The target is large ribosomal subunit protein bL21: MYVIVEINGQQFKAEQGKKLFVHHIQNAESGAVVEFDKVLLVDNNGEVTVGVPTVEGAKVVCEVLSPLVKGDKVLVFHKKRRKGYRKLNGHRQQFTEVSIKEVIA

The starting binder is a nanobody, numbered sequentially along its chain: QVKLQESGGGLVQPGESLTLSCAVSVRGLEILRLGWYRQAPGKQREMVASIDKDGIKLYLDSVKGRFTVSRDNTKNTVKLQMNSLKPEDTAIYYCNAELEDYDDYDDYWGQGTQVTVSS

Structure prediction before any mutation:
């Protein structure tokens, strides 16, 4: 069984025992539990349920493995302006690595 | 300017339930994350549960399956349903809001509400 879950505007295939790299989740520590409930589709061995827009009661339960994993460096305009100056910084994409512990459908 | 008001704390027996509620008064700022922290005597404050603007829920592993966080974006209210309470859950529970400020992201805190689970 797998589901399609929407996380921060991106769609992921989620199966129990697999890992995901999602956009950084602030305040997540290793061992914390993360729930994603925007399940768009459930495929139970060919029996497909399609959400309208989501499948009610379905969710993906994950454990945080690595709270922060950095990707390739990108340029980011920093929003903070203490002195009225716009700040341009180099920035690497930030991810949280999670293990899918349970898919509830 | 920004006000957080907790309610729903109290004294209960083990195995009982409580619902904490927090009303967030804010004008002109986007609420990025709402959540609950707790602090027991002699311990550091710890995150218990939170929910962000996209509905992603985060839980402390020791409360998973017992506590449920929910948010009503139209009322700027966050709730914590606490089931199967244990003496170890005894703490002051604080509402927390992470807001987008025009200069920065700032955390705002309520005054706390006492939850006591008698042993």
């Amino acid at each position: 069984m797998y589901v399609i879950v929407e996380i921060n505007g991106q769609q992921f295939k989620a199966e129990q025992g697999k890992k995901l790299f999602v956009h950084h989740i602030q305040n997540a520590e290793s061992g914390a539990v993360v729930e994603f409930d925007k399940v768009l589709l459930v495929d139970n061995n060919g029996e497909v349920t399609v959400g309208v827009p989501t499948v009610e009661g379905a969710k993906v339960v994950c454990e945080v493995l690595s709270p922060l994993v950095k990707g390739d460096k990108v340029l980011v305009f920093h929003k903070k302006r203490r002195k009225g100056y716009r700040k341009l910084n180099g920035h690497r994409q930030q991810f949280t690595e999670v293990s899918i512990k349970e898919v509830i459908a | 300017q920004v006000k957080l008001q907790e309610s729903g704390g109290g004294l209960v027996q083990p195995g009982e339930s409580l619902t904490l509620s927090c009303a967030v008064s804010v004008r002109g700022l986007e609420i990025l994350r709402l959540g609950w922290y707790r602090q027991a005597p002699g311990k550091q404050r710890e995150m218990v549960a939170s929910i962000d603007k996209d509905g992603i829920k985060l839980y402390l592993d020791s409360v998973k399956g017992r506590f449920t966080v929910s948010r009503d974006n139209t009322k700027n209210t966050v709730k914590l349903q606490m089931n199967s309470l244990k003496p170890e859950d005894t703490a002051i529970y604080y509402c927390n809001a992470e807001l987008e400020d025009y200069d920065d992201y700032d955390d705002y805190w309520g005054q706390g509400t006492q939850v006591t689970v008698s042993s």

All structures and binding effects described here are computed predictions, not measurements.

What does Glu98Lys do in the binder's CDR3, where the glutamate has no lasting contact with the target?

Predicted affinity rises, and this mutant becomes the baseline. Lys98 rests against target Gln26. Binder Arg33 gains a hydrogen bond to the Gln26 backbone and contact with target Asn27, while binder Leu58 reaches target Ile25. The lysine may help this target loop settle against the nanobody.

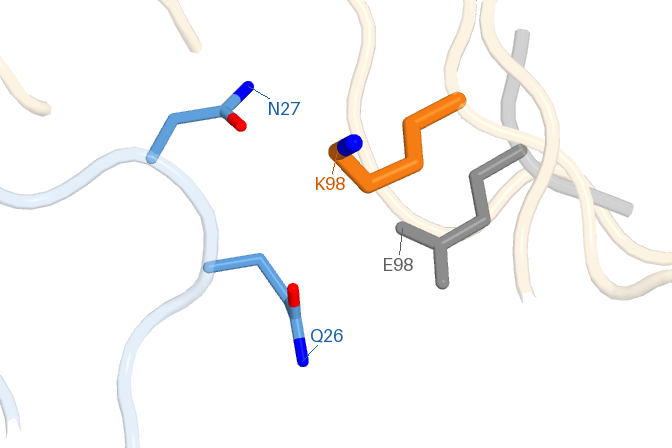
Glu98Lys, with the old side chain in gray, the new one in orange, and target Gln26 and Asn27 in blue. Here and below, any dashes link polar atoms that lie close in one sampled model; only those that persist from model to model count as bonds in the text.

In CDR2, Gly55 grazes target Glu35 and Asp37, and Lys57 shares a backbone hydrogen bond with Glu35. What follows from making Gly55Arg and Lys57Arg together?

Predicted affinity is higher, and both substitutions join the baseline. Each arginine forms a salt bridge with Asp37, and the backbone bond remains. Arg55 also lies against target Lys38, and binder Ile56 reaches target Ile25. Charge pairing probably explains the gain, though this mutant cannot divide the credit.

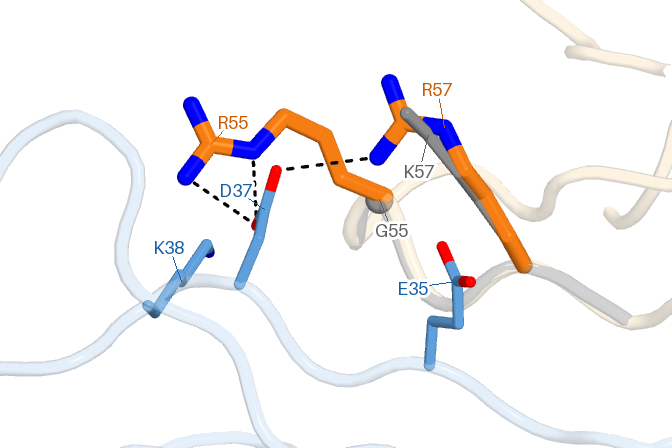
Gly55Arg and Lys57Arg with target Glu35, Asp37 and Lys38.

Binder Lys98 now touches target Gln26 and hydrogen-bonds to Asn27. How does Lys98Ser compare?

Predicted affinity is about the same, so the baseline keeps lysine. Ser98 hydrogen-bonds to Gln26, while binder Arg33 and Ile56 lose their contacts with that target loop. The new bond may offset those losses, and a positive charge here seems unnecessary.

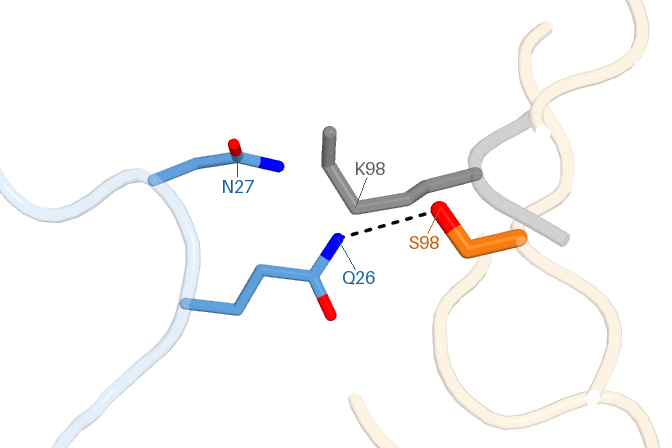
Lys98Ser with target Gln26 and Asn27.

Binder Arg57 bonds to the backbone of target Glu35 and pairs with Asp37. What happens with Arg57Glu?

Predicted affinity falls sharply, and arginine stays. No reliable bound arrangement emerges for the mutant. The likely cause is that a salt bridge gives way to repulsion beside two acidic target residues.

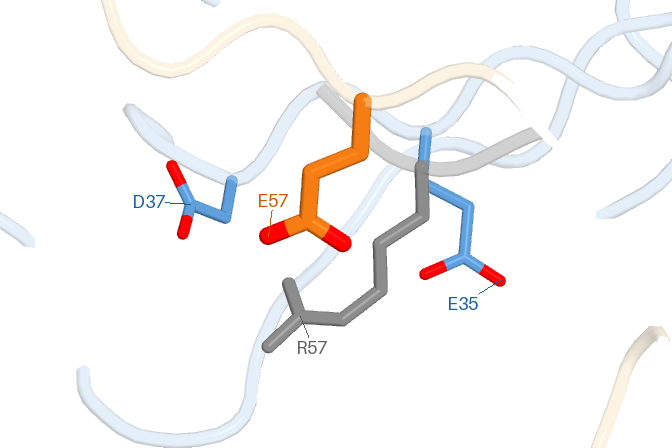
Arg57Glu with target Glu35 and Asp37.

Tyr105 in CDR3 lies against target Gln26. What is the effect of Tyr105Ile?

Predicted affinity hardly moves, and the baseline stands. Isoleucine only brushes Gln26, which suggests that the aromatic ring's contact contributes little.

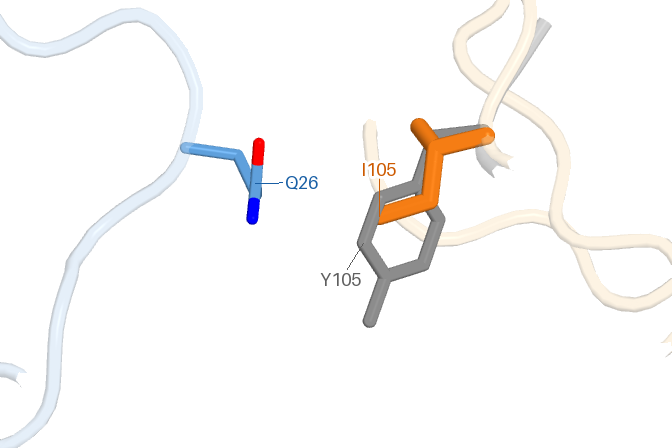
Tyr105Ile with target Gln26.

Leu58 in CDR2 sits against target Ile25, Asn27, Ala28 and Val34, while binder Tyr105 touches Gln26. How do Leu58Asn and Tyr105Val fare together?

Predicted affinity is far lower, and neither is kept. The mutant cannot be placed on the target with confidence. A polar amide on a largely hydrophobic patch is the likelier cause, since position 105 tolerates isoleucine, but neither substitution is tested alone.

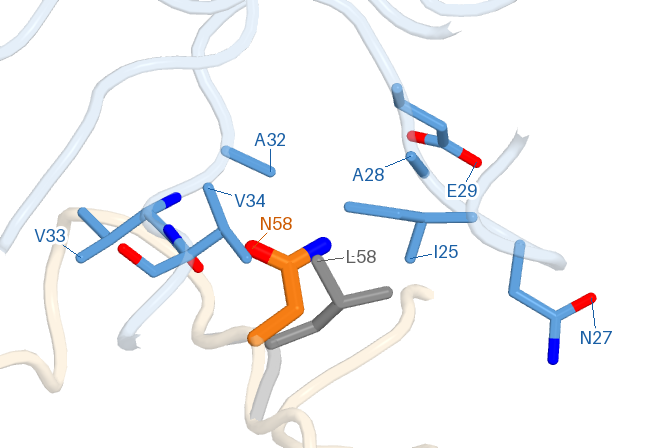
Leu58Asn, overlaid on the earlier design's pose, with target Ile25, Asn27, Ala28, Glu29, Ala32, Val33 and Val34.

Asp54 in CDR2 makes only glancing contact with target Asn8 and Lys38. What does Asp54Pro do?

Predicted affinity falls steeply, so aspartate remains. Pro54 has no persistent target contact. Binder Arg55 gains packing against target Asp37, but binder Arg33, Ile56 and Lys98 each lose a contact with target Ile25 or Gln26. Proline restricts the backbone and lacks an amide hydrogen, so it may distort the turn that positions CDR2.

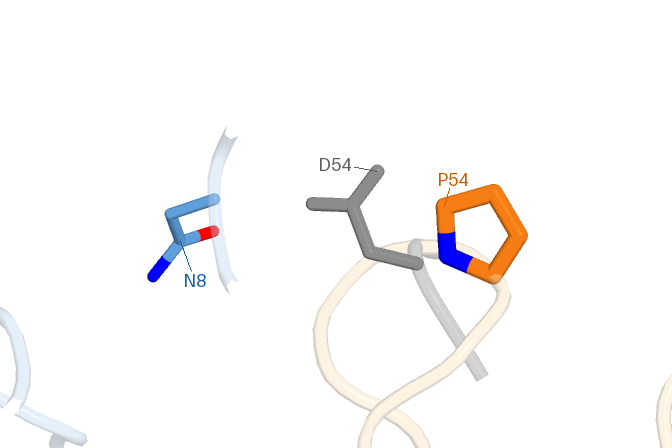
Asp54Pro with target Asn8.

Binder Tyr59 shares a backbone hydrogen bond with target Val33 and leans on Glu35. How does Tyr59Trp fare?

Predicted affinity is much lower, and tyrosine is retained. Tryptophan keeps both interactions, and it and binder Asp61 now pack against Val33, while binder Ile56 loses target Ile25. These contacts do not explain so large a drop, though the bulkier ring may fit poorly beside the target strand.

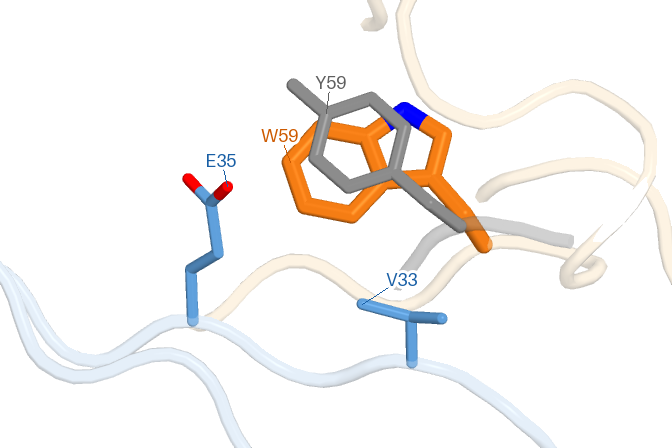
Tyr59Trp with target Val33 and Glu35.

What if Tyr105Thr replaces the binder's ring against target Gln26 with a small polar side chain?

Predicted affinity is essentially unchanged, and so the baseline holds. Thr105 makes no regular contact with the target, implying that this contact is dispensable.

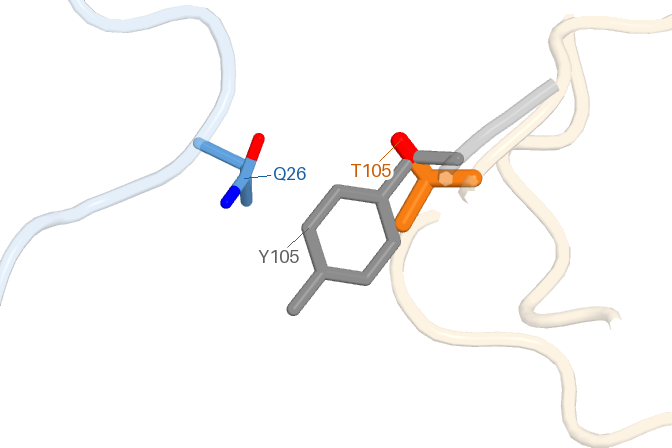
Tyr105Thr with target Gln26.

Binder Ile56 nestles against target Ile25 and Phe36. What comes of Ile56Met?

Predicted affinity falls, and isoleucine stays. Methionine touches both residues and adds target Val34, but binder Arg33 loses target Gln26 and Asn27, and binder Leu58 loses Ile25. A longer, more flexible chain may disturb the packing around it.

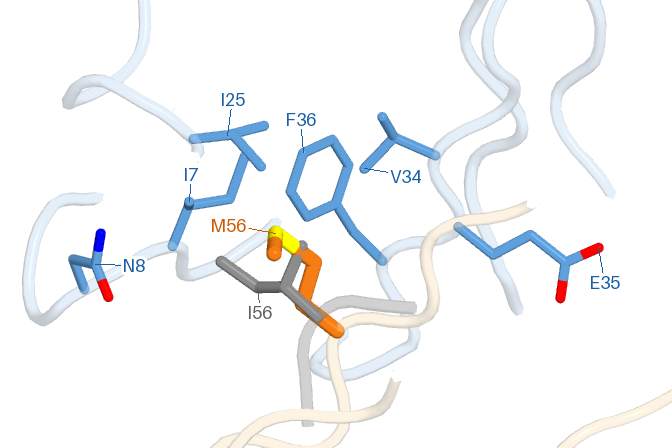
Ile56Met with target Ile7, Asn8, Ile25, Val34, Glu35 and Phe36.

Tyr105His puts a smaller, more polar ring where the binder's tyrosine meets target Gln26. Does it matter?

Predicted affinity stays level, and the substitution is not adopted. Histidine skims Gln26, while binder Arg33 and Ile56 let go of that target loop. Those contacts, too, appear to carry little weight.

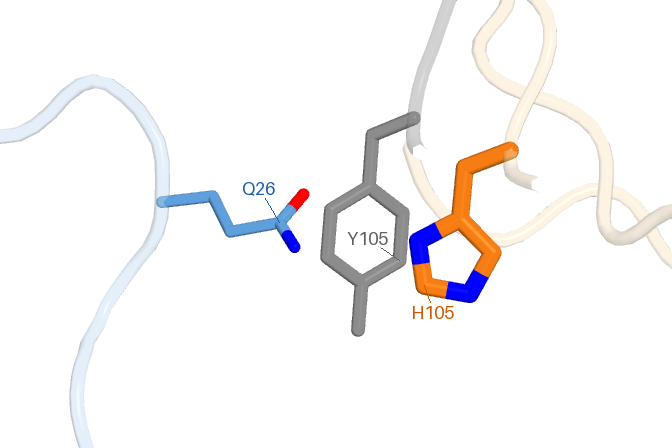
Tyr105His with target Gln26.

Binder Asp54 lies just within reach of target Asn8 and Lys38. What happens when Asp54Asn removes its charge?

There is no clear change in predicted affinity, and the baseline keeps aspartate. Asn54 hydrogen-bonds to Asn8 without evident benefit. This suggests that proline's penalty comes from its shape more than from the lost charge.

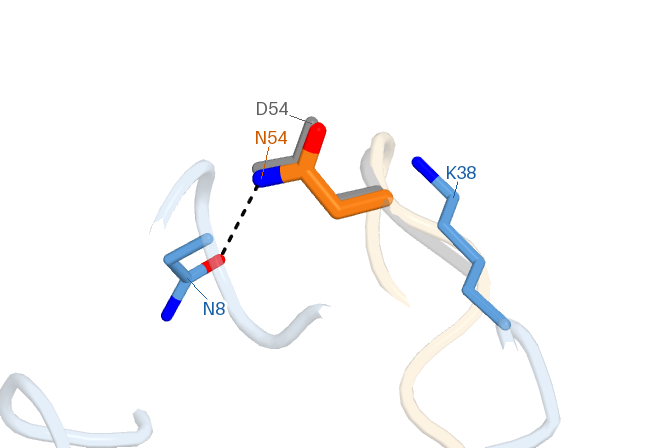
Asp54Asn with target Asn8 and Lys38.

Binder Arg55 forms a salt bridge with target Asp37 and rests on Lys38. How does Arg55Lys compare?

Predicted affinity is lower, so arginine remains. Lysine only grazes target Glu35 and Asp37, and binder Ile56 loses target Ile25. Charge alone seems insufficient: the salt bridge probably depends on arginine's reach and broad guanidinium group.

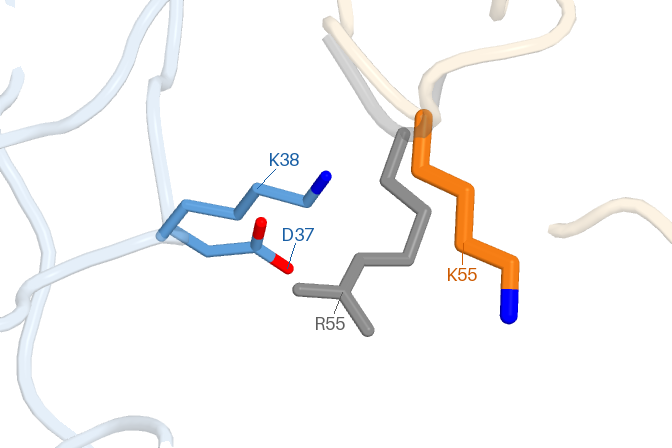
Arg55Lys with target Asp37 and Lys38.

Arg33 in CDR1 hydrogen-bonds to the backbone of target Gln26 and touches Asn27. What does Arg33Val change?

Predicted affinity holds steady, leaving the baseline as it is. The valine packs against Gln26, and binder Leu58 loses target Ile25. Arginine's hydrogen bond appears replaceable.

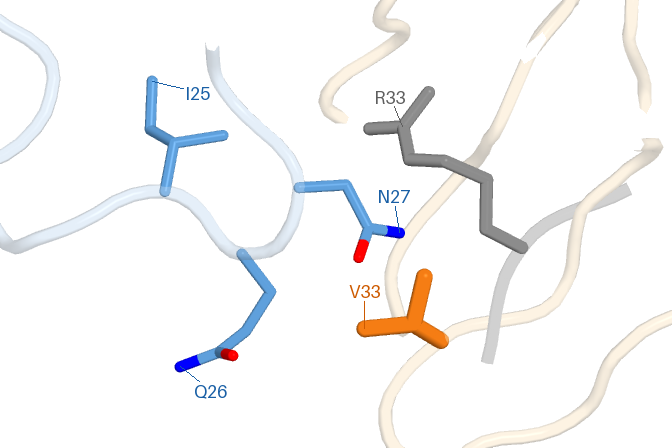
Arg33Val with target Ile25, Gln26 and Asn27.

Binder Leu58 contacts target Ile25, Asn27, Ala28 and Val34. What is the result of Leu58His?

Predicted affinity falls a long way, and the mutant is set aside. Modelling yields no dependable complex. As with asparagine, a polar group probably suits this patch poorly, and the rigid ring may also crowd it.

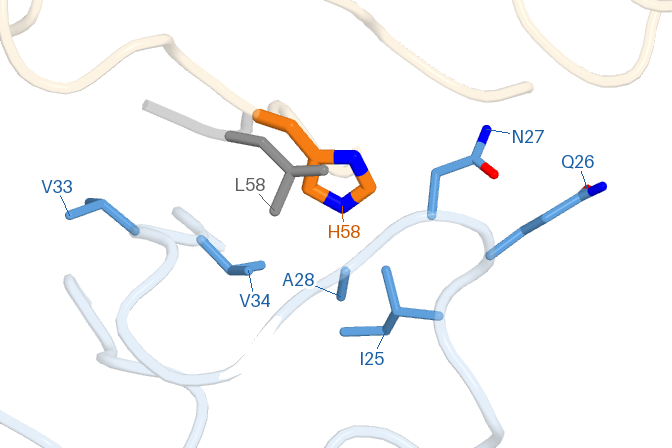
Leu58His with target Ile25, Gln26, Asn27, Ala28, Val33 and Val34.

What about Arg33Ser, which shortens the binder side chain that reaches target Asn27 and the Gln26 backbone?

Predicted affinity is much the same, and arginine stays. Ser33 and binder Ser50 both hydrogen-bond to Asn27, and binder Lys98 packs against it. This polar loop seems to accept several arrangements about equally.

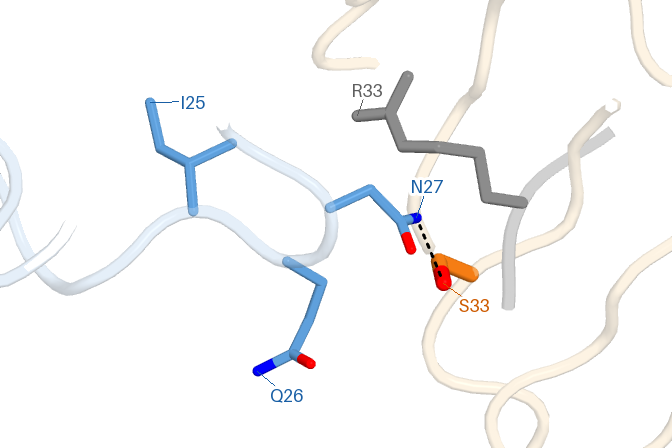
Arg33Ser with target Ile25, Gln26 and Asn27.

Leu58Val trims the binder side chain that lies on target Ile25, Asn27, Ala28 and Val34. How does this mutant fare?

Predicted affinity rises, and Val58 enters the baseline. Valine contacts just Ala28 and Val34. Binder Met47 now touches Asn27, binder Lys98 loses its bond to Asn27, and binder Arg33 trades its backbone bond with target Gln26 for one to the side chain. Valine remains hydrophobic and favors strand geometry, so it may steady the backbone pairing while leaving the target loop more room.

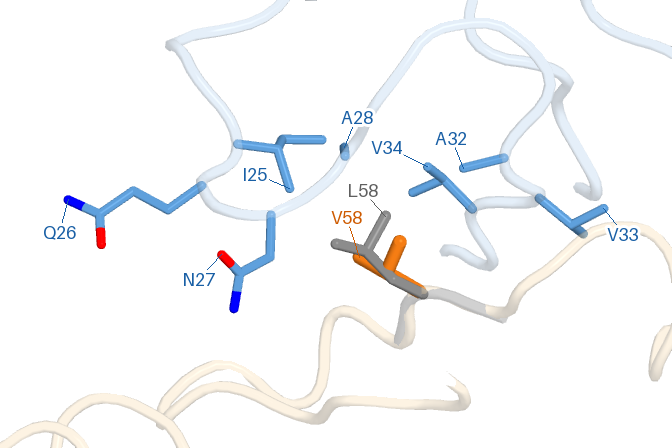
Leu58Val with target Ile25, Gln26, Asn27, Ala28, Ala32, Val33 and Val34.

Binder Arg57 still holds target Glu35 through the backbone and Asp37 through a salt bridge. What does Arg57Ser do?

Predicted affinity is lower than the new baseline's, and arginine is kept. Serine preserves the backbone bond but loses the salt bridge, and binder Arg33 loses its bond to target Gln26. Together with glutamate's larger penalty, this suggests a preference for positive charge here.

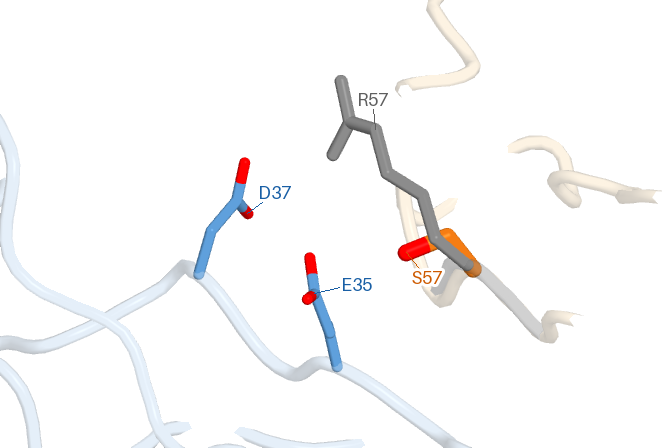
Arg57Ser with target Glu35 and Asp37.

In this baseline, binder Ile56 rests on target Phe36. What follows from Ile56Gln?

Predicted affinity is far lower, so isoleucine remains. Glutamine touches target Ile25, Val34 and Phe36, while binder Arg33 loses its bond to target Gln26 and binder Tyr59 slips off target Glu35. Burying an amide among hydrophobic side chains probably costs more than the extra contact returns.

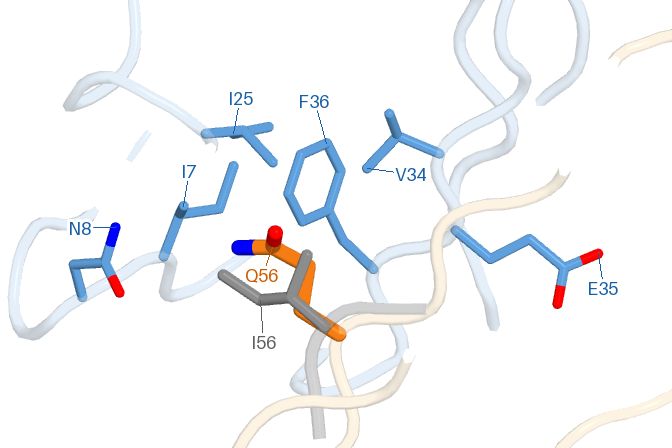
Ile56Gln with target Ile7, Asn8, Ile25, Val34, Glu35 and Phe36.

The best design carries Gly55Arg, Lys57Arg, Leu58Val and Glu98Lys, with a confidently modelled interface and far higher predicted affinity than the start. Its sequence is: QVKLQESGGGLVQPGESLTLSCAVSVRGLEILRLGWYRQAPGKQREMVASIDKDRIRVYLDSVKGRFTVSRDNTKNTVKLQMNSLKPEDTAIYYCNAKLEDYDDYDDYWGQGTQVTVSS

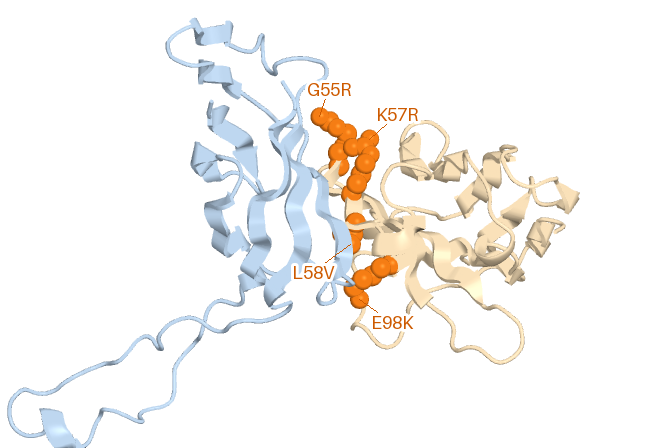
The whole final complex, with the target in pale blue, the binder in pale orange and the substituted side chains as orange spheres.

The predictions favor a binder whose CDR2 runs along the target strand, with backbone hydrogen bonds from positions 57 and 59 to target Glu35 and Val33. They favor arginines at 55 and 57 to pair with target Asp37. Compact, branched hydrophobic residues do best at 56 and 58, with Ile56 on target Phe36 and Val58 on target Ala28 and Val34. Tyrosine is preferred at 59.

Around this core, binder Arg33, Tyr37 and Met47 meet the target loop at Gln26 and Asn27, and binder Lys64 touches target Val33. Binder positions 33 and 105 tolerate varied side chains, and 98 accepts serine as well as lysine. The predictions argue against proline at 54, lysine at 55, methionine at 56, polar residues at 56 or 58, serine or especially glutamate at 57, and tryptophan at 59, even where such a change adds contacts.